# Nanobody substitutions against a Dietzia timorensis cupin

The target is the Cupin 2 conserved barrel domain-containing protein from Dietzia timorensis.

Target sequence: MEQNASSDNEGAAEWALIDSLGSAHPGGSTSKGVPEVKLLDVREGVRIIRIAFRAGDVMASHKAPGPIVILGQTGEVDVRIGNEGDPEAGDVTLRPGSALHIDSGKVHSLFANGPATVTLLLLTGT

Starting nanobody, numbered sequentially like the target: DVQLVESGGGLVQPGGSLRLSCAASGDVGWILLMGWYRQAPGKQRELVATITNLGITKYADSVKGRFTISRDNAKNTVYLQMNSLRPEDTAVYYCNAELLDMGYKLPHYWGQGTLVTVSS

Structure prediction before any mutation:
């Protein structure tokens, strides 16, 4: 089964400007404690996703099948990397102007003490 | 798991209209992208239209101006309004959804399809 759209549409837009990366959580459309996730753009090799946190929202411990980059847009998000006992475990606070690159398969979680927005780049082409 | 259930297919005269619906149920998490594909007899499955959970749409050239995709995020449902139908639109129409799971995987789910026949 062909996953992709027809070959006619692969280059429908060769570039795009993506604005409003810092748009806040709208306040009540998702499960309590879970941030809002919106797909901002779909490109070959990448998905560009906005994750908007309310105070107290959590993305529970998980790992990605490929490398990811998380860019701080507004507010602060605490990121725990690694499991207890992992010698390379760490904690970082992701702020506007900062980016966090996490290798494939590295366990992490995200937590916001206050409203915050990040951009998630899922790298799907490797 | 997620299930996609299509409805709205049928027999229609050339120039007529149909509206397809597809509802997602189960552990739906974040449904990033929903869309419609079609497969005519003897042909490969092709994209018809997609829509993101932010409302960004994309259409195959062959349906632009005639088909409109829309989405109700609260109901996890995507719609395809098909106007000015032509015999070449005859196909099985499949719903597709791309999700983001908590592990940042992008699983895809497909419906079983609904037949649209455009014939005199």
């Amino acid at each position: 089964m062909e996953q992709n759209a027809s070959s006619d549409n692969e280059g429908a837009a060769e570039w795009a400007l993506i604005d409003s990366l810092g748009s806040a959580h709208p306040g009540g459309s998702t499960s309590k404690g879970v941030p809002e996730v919106k797909l901002l753009d779909v490109r070959e090799g990448v998905r560009i996703i906005r994750i908007a946190f309310r105070a107290g929202d959590v993305m529970a411990s998980h790992k990605a099948p490929g490398p990811i980059v998380i860019l701080g847009q507004t507010g602060e998000v605490d990121v725990r990397i690694g499991n207890e006992g992992d010698p390379e475990a760490g904690d970082v606070t992701l702020r506007p102007g900062s980016a966090l690159h996490i290798d494939s398969g590295k366990v992490h979680s995200l937590f916001a003490n206050g409203p915050a927005t990040v951009t998630l780049l899922l790298l799907t082409g490797t | 798991d997620v299930q996609l259930v299509e409805s709205g297919g049928g027999l229609v005269q050339p120039g007529g209209s149909l509206r397809l619906s597809c509802a997602a149920s189960g552990d739906v998490g974040w449904i990033l992208l929903m869309g419609w594909y079609r497969q005519a007899p003897g042909k490969q499955r092709e994209l018809v239209a997609t829509i993101t959970n932010l409302g960004i749409t994309k259409y195959a050239d062959s349906v632009k101006g005639r088909f409109t995709i829309s989405r109700d995020n609260a109901k996890n449902t995507v719609y395809l309004q098909m106007n000015s139908l032509r015999p070449e639109d005859t196909a099985v129409y499949y719903c597709n959804a791309e999700l983001l799971d908590m592990g940042y995987k992008l699983p895809h789910y497909w419906g079983q399809g609904t037949l649209v026949t455009v014939s005199s």

All structures here are computed, so every effect on binding is a prediction rather than a measurement.

## The binding loops and the target's strands

Consider Y104G, K105R and P107Y in CDR3. Relative to the starting design, predicted affinity is lowered. The binder's Tyr104 lies among target Met59, His62, His108 and nearby aliphatic residues, hydrogen bonding to both histidines. Glycine only grazes this area, Arg105 loses the lysine's contact with target Pro65, and position 107 makes no lasting contact either way. The binder moves, and losing the ring is a plausible cause.

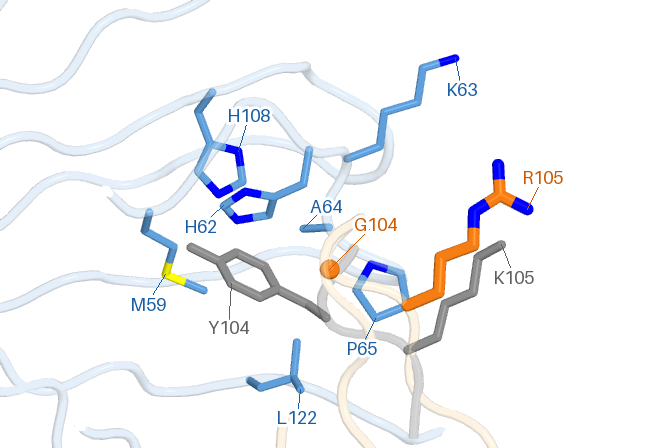
Y104G and K105R near target Met59, His62 and Pro65, with old side chains gray, new ones orange and target residues blue. The close-ups each come from a single predicted structure, whose polar contacts are dashed; the description keeps to bonds found in a majority of the models.

With L33M, N53R and Y104F, the complex is likely much looser than the starting one. Originally, Leu33 in CDR1 rests against target Leu39, while Asn53 in CDR2 hydrogen bonds to the backbone of target Val37 and Leu39. Arginine may be too long for that job, and Phe104 lacks tyrosine's hydroxyl, but the model cannot place this binder reliably enough to tell.

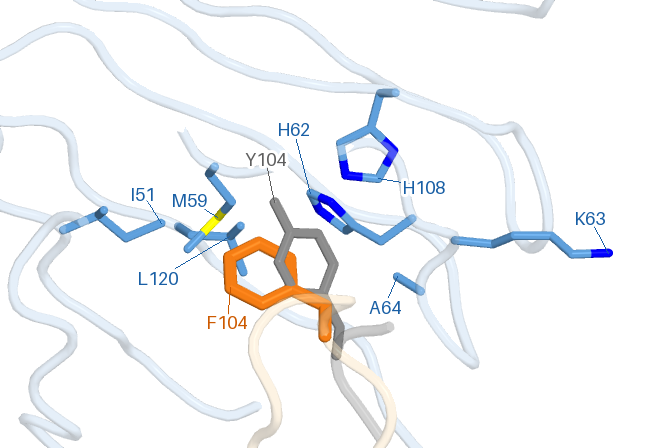
Y104F near target Met59, His62 and His108.

Swapping in L54A, I56R and K105R is predicted to give a much stronger binder. In CDR2, Leu54 and Ile56 only skim the target. Now Ala54 fits against target Lys38 and Leu40, while Arg56 forms a salt bridge with target Asp41 and hydrogen bonds to the backbone of Leu17 and Leu40.

The binder resettles, with Thr52 gaining a hydrogen bond to target Leu39's backbone, although Arg105 has no lasting contact and Tyr104 loses its bond to target His62. I suspect the arginine at 56, which suits both a carboxylate and backbone carbonyls, but nothing isolates it. All three substitutions carry forward as the working design.

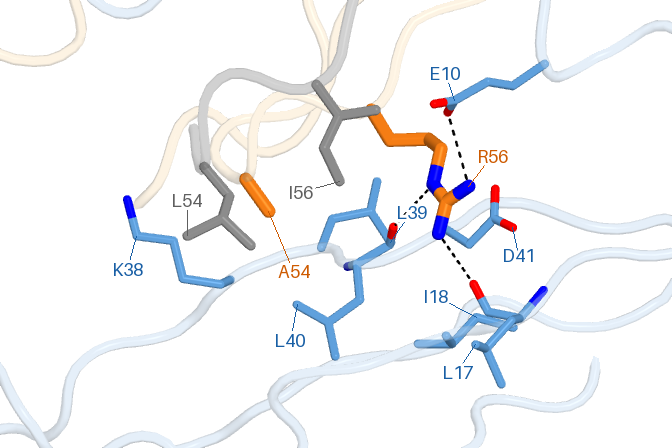
I56R and L54A near target Leu17, Lys38, Leu40 and Asp41.

Predicted binding with L33Y, N53D and Y59H worsens sharply against the working design, and no dependable placement emerges. Tyrosine adds bulk where Leu33 meets target Leu39, and aspartate removes the hydrogen bond donor from Asn53's side chain. Tyr59 only brushes the target's N-terminal stretch, so the first two are the more obvious suspects.

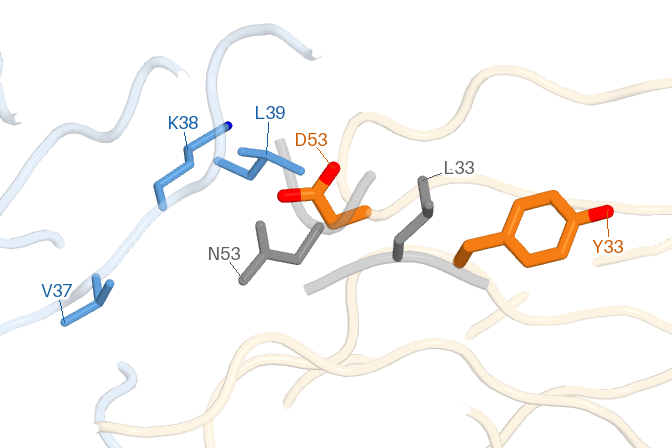
N53D and L33Y near target Val37, Lys38 and Leu39.

The sequence containing N53D, T57F and K58R, all in CDR2, is predicted to bind about as tightly as the working design. Asp53 keeps the backbone bond to target Leu39 but loses the one to Val37. Phe57 lies along the target's N-terminal stretch, which threonine hardly reached, and Arg58 pairs with target Asp41 while approaching the like-charged Arg43. Gains may offset losses, and aspartate at 53 is evidently tolerable in this company. None is kept.

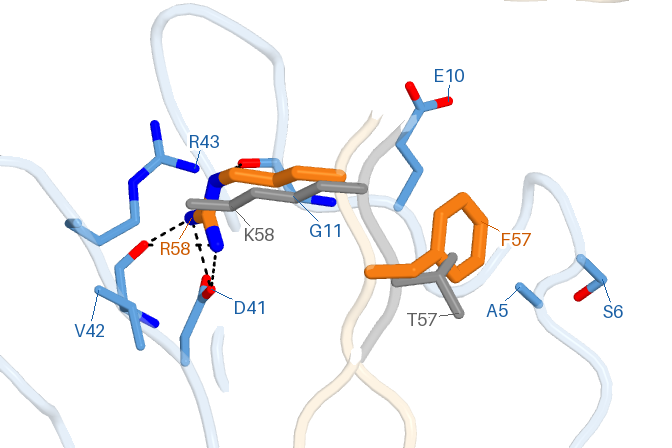
T57F and K58R near target Ala5, Glu10, Asp41 and Arg43.

Consider I51L in CDR2 with L106I in CDR3. Relative to the working design, computed affinity drops. Neither side chain at 51 holds a contact with the target, while Ile106 trades leucine's contact with target Pro65 for Arg47 and Leu122. The binder shifts, bringing its Arg71 near target Lys38. That repulsion could contribute, but the contacts give no clear explanation.

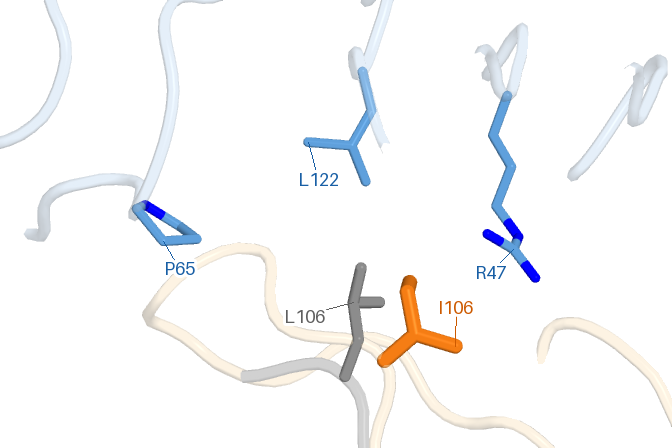
L106I near target Arg47, Pro65 and Leu122.

## CDR2, CDR1 and the strand around target Leu39

The complex bearing T52N, N53Q and R56Q is likely far looser than with the working design. Its geometry is too uncertain to read, but all three original residues hydrogen bond to target backbone. Gln53 lengthens a side chain that already reaches its partners, and neutral Gln56 cannot form the salt bridge with target Asp41. Staying polar appears not to be enough.

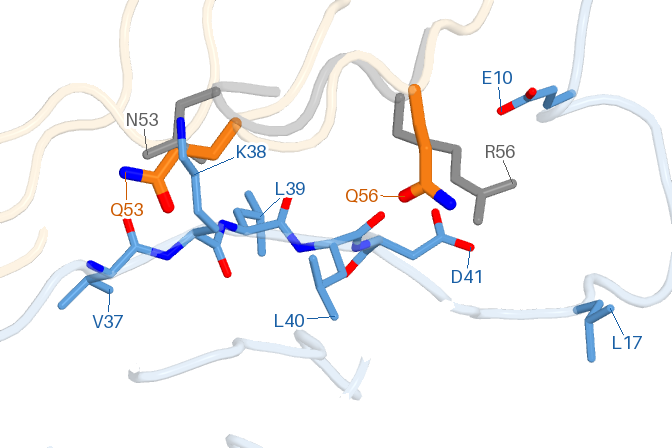
R56Q and N53Q, laid onto the working design's pose, near target Val37, Leu39 and Asp41.

Swapping in N53H and T57K is expected to leave a much weaker binder, which the model cannot seat convincingly. Thr57 has little contact to lose, whereas Asn53 ties CDR2 to the backbone of target Val37 and Leu39. A histidine ring may fit poorly there, though the new lysine could also contribute.

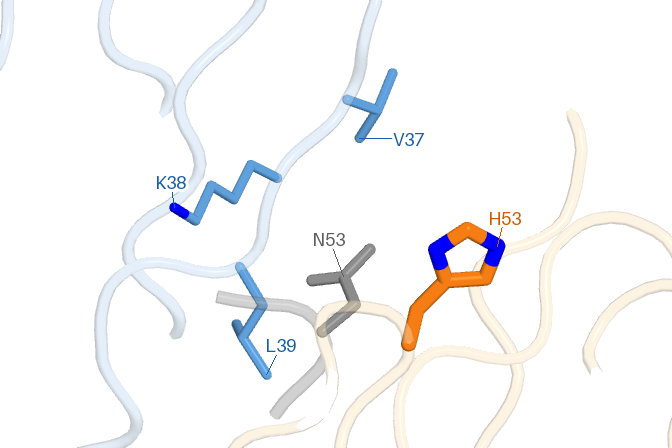
N53H near target Val37, Lys38 and Leu39.

Modelled binding with L33W and E98G falls far below that of the working design. Tryptophan puts a large ring where Leu33 touches target Leu39, and glycine removes the salt bridge between Glu98 in CDR3 and target Arg47. Either could be costly, and there is no trustworthy complex to inspect.

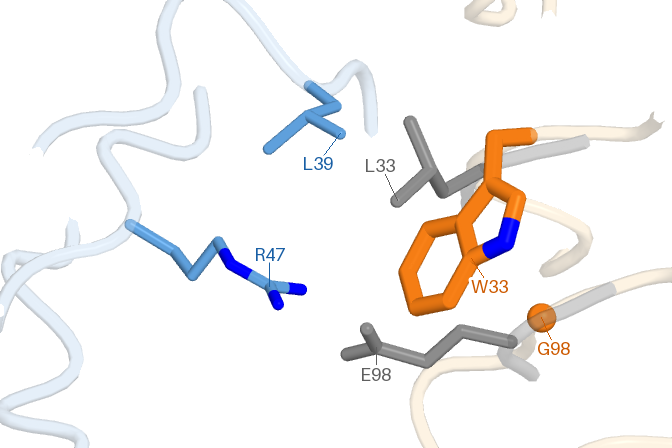
L33W and E98G near target Leu39 and Arg47.

The sequence containing T52P, R56N and Y104W is predicted to bind much more loosely than the working design. Pro52 still touches target Leu39 but loses the hydrogen bond, and Asn56 keeps none of arginine's contacts. As the binder moves, Trp104 extends beyond target Met59 and His62 to Ile51, Ala64 and Leu120. Broader contact in CDR3 apparently cannot make up for the CDR2 losses.

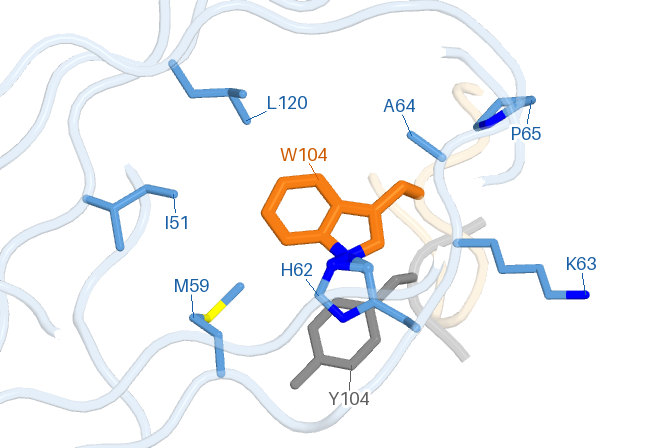
Y104W near target Ile51, Met59, His62 and Leu120.

Consider K58R and Y104H. Predicted affinity is essentially unchanged from the working design, which stays. Arg58 keeps lysine's bond to the backbone of target Val42 and bridges to Asp41, again near Arg43. His104 leaves target Met59 and His62 for Lys63, while the binder's Met102 picks up His62 and its Leu106 reaches target Leu122. This rearrangement suggests CDR3 can compensate for losing the tyrosine, perhaps helped by Arg58.

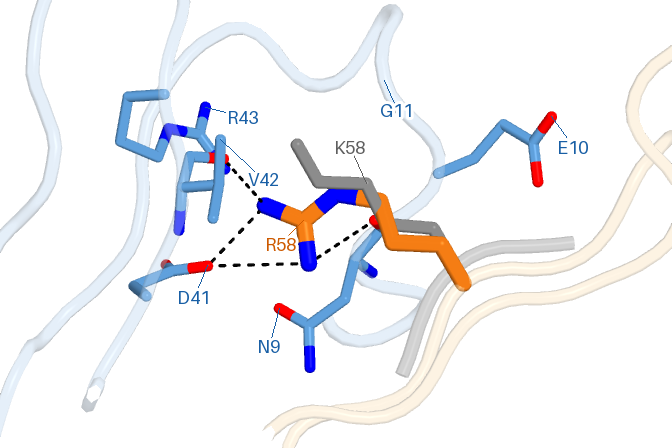
K58R near target Glu10, Asp41, Val42 and Arg43.

With W30F, T52V and K58T, the complex is likely much looser than with the working design. Phe30 in CDR1 preserves tryptophan's contacts with target Val34 and Val37. Val52 matches threonine's shape but lacks its hydroxyl and loses the bond to target Leu39, while Thr58 no longer bonds to target Val42. The binder shifts and Tyr104 gains contacts, so the missing backbone bonds look the likelier problem.

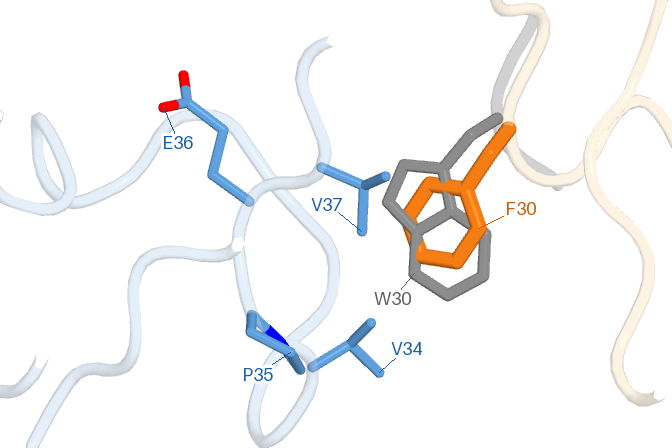
W30F near target Val34, Pro35 and Val37.

Swapping in L32V, T52L and R56A is predicted to weaken binding greatly relative to the working design. Val32 in CDR1 still meets target Leu39, and in the shifted complex Leu52 spreads across target Leu39, Leu40 and Asp41. However, the hydrogen bond at 52 is gone, along with Arg56's salt bridge and backbone bonds. Nonpolar contact seems a poor replacement for them.

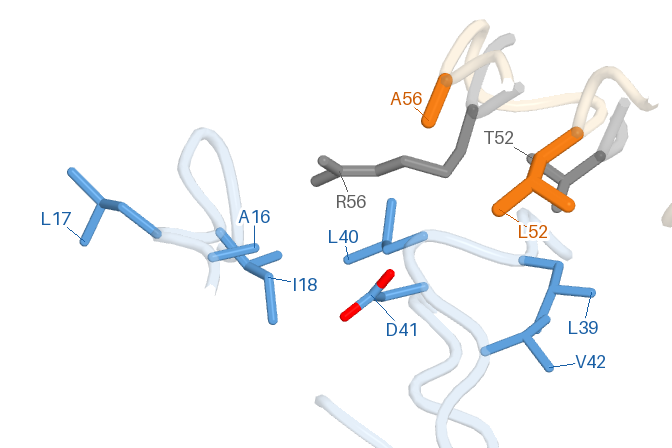
R56A and T52L near target Leu17, Leu39, Leu40 and Asp41.

Predicted binding with L32Y and I51L is far worse than with the working design. Tyr32 reaches past target Leu39 to Asp41 and Val42, bonding to the latter's backbone, while position 51 still holds no contact. Meanwhile Thr52 loses target Leu39 altogether and Asn53 loses its bond to target Val37. The larger ring may be levering CDR2 off the strand, although I51L also appeared in an earlier weakened design.

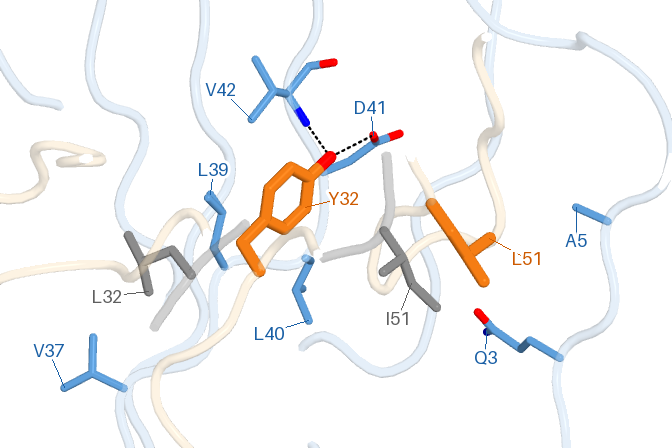
L32Y and I51L with target Val37, Leu39, Asp41 and Val42.

## CDR3 and its neighbors

The sequence containing L33I, L100P and Y104F is expected to bind far more loosely than the working design, and its placement is unresolved. Isoleucine changes the branching next to target Leu39, proline constrains CDR3 where Leu100 touches target Val37, and Phe104 drops the hydroxyl from a residue that bonds to target Ala60's backbone. Their effects cannot be separated.

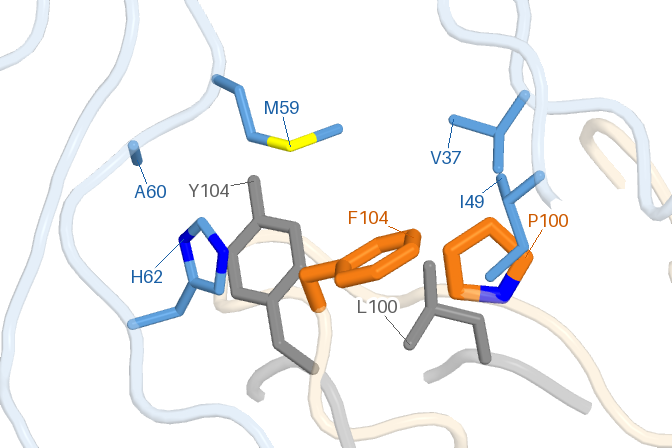
Y104F and L100P near target Val37, Met59, Ala60 and His62.

Consider E98R and L106H. Against the working design, predicted affinity is greatly lowered, with no credible docking arrangement. Arg98 would put a positive charge where glutamate pairs with target Arg47, and histidine makes Leu106's contact with target Pro65 more polar. The charge reversal is the simpler explanation, though it is not tested alone.

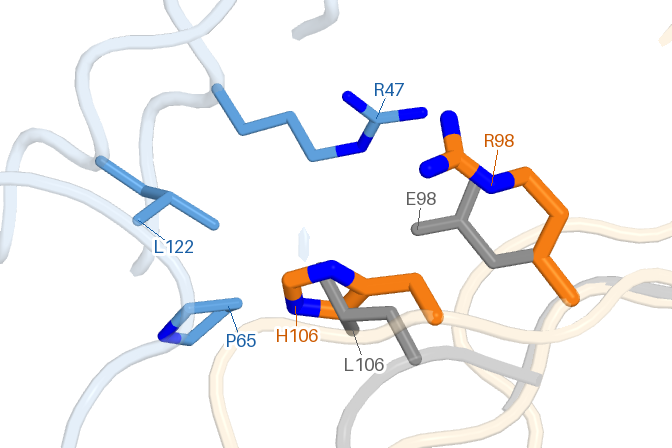
L106H and E98R, laid onto the working design's pose, near target Arg47, Pro65 and Leu122.

The complex bearing L32V, N53H and R56T is likely much looser than with the working design, and the model settles on no reliable structure. Valine shortens the side chain beside target Leu39, histidine again replaces the backbone-binding Asn53, and threonine lacks the reach and charge that Arg56 offers target Asp41. Disturbing both CDR2 anchors probably accounts for much of the loss.

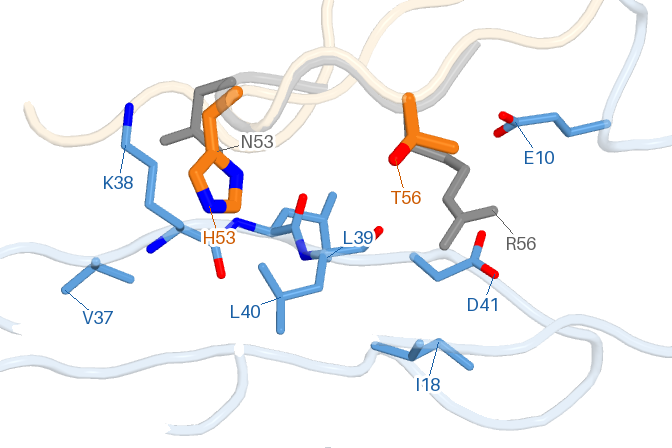
R56T and N53H, laid onto the working design's pose, near target Val37, Leu39 and Asp41.

Swapping in L100M and L106Y is predicted to give a stronger binder than the working design. Met100 keeps leucine's contact with target Val37, while Tyr106 holds target Pro65 and also reaches Leu122. Aromatic rings sit well against proline, and spanning both residues may explain the gain, though methionine could share the credit. Both substitutions are kept.

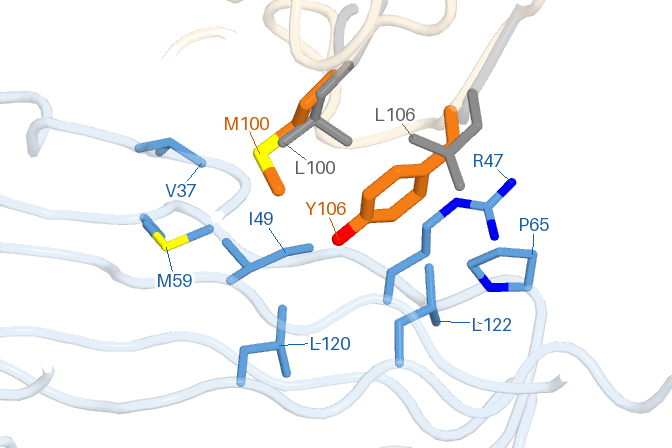
L106Y and L100M near target Val37, Pro65 and Leu122.

## What this target wants from a binder

The best design overall carries L54A, I56R, L100M, K105R and L106Y. It is predicted to bind far more strongly than the start, with a confidently modelled interface.

Final sequence: DVQLVESGGGLVQPGGSLRLSCAASGDVGWILLMGWYRQAPGKQRELVATITNAGRTKYADSVKGRFTISRDNAKNTVYLQMNSLRPEDTAVYYCNAELMDMGYRYPHYWGQGTLVTVSS

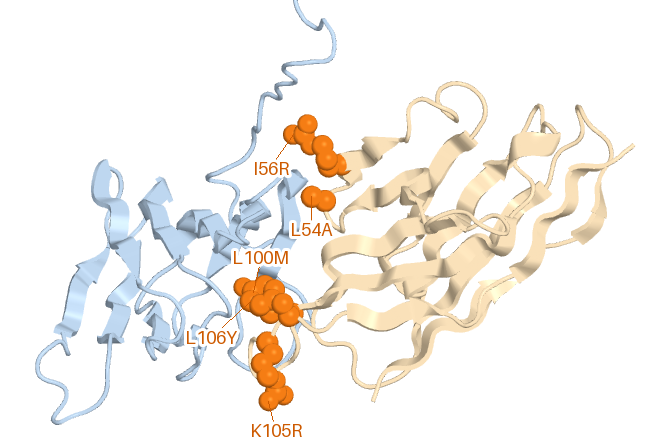
The whole final complex, with the target pale blue, the binder pale orange and side chains that differ from the start as orange spheres.

The predictions favor a CDR2 that hydrogen bonds to the target's backbone from Val37 to Val42. That means threonine at 52, a short polar residue at 53 (asparagine, with aspartate tolerated once), a small alanine at 54, and arginine at 56 to pair with target Asp41. Lysine or arginine at 58 bonds to target Val42.

Around this core, they favor leucines at 32 and 33 against target Leu39, Trp30 against target Val34 and Val37, and Glu98 opposite target Arg47. CDR3 does best with Met100 on target Val37, Tyr104 beside target Met59 and His62 (histidine is tolerated once), and Tyr106 across target Pro65 and Leu122.

The predictions disfavor bulky rings at 32 or 33, larger residues at 53, and replacing Thr52, Arg56 or Glu98. Since every design changes several residues, these preferences are inferences. Their common thread is that extra contact elsewhere does not rescue predicted binding once CDR2 loses much of its hold on the strand.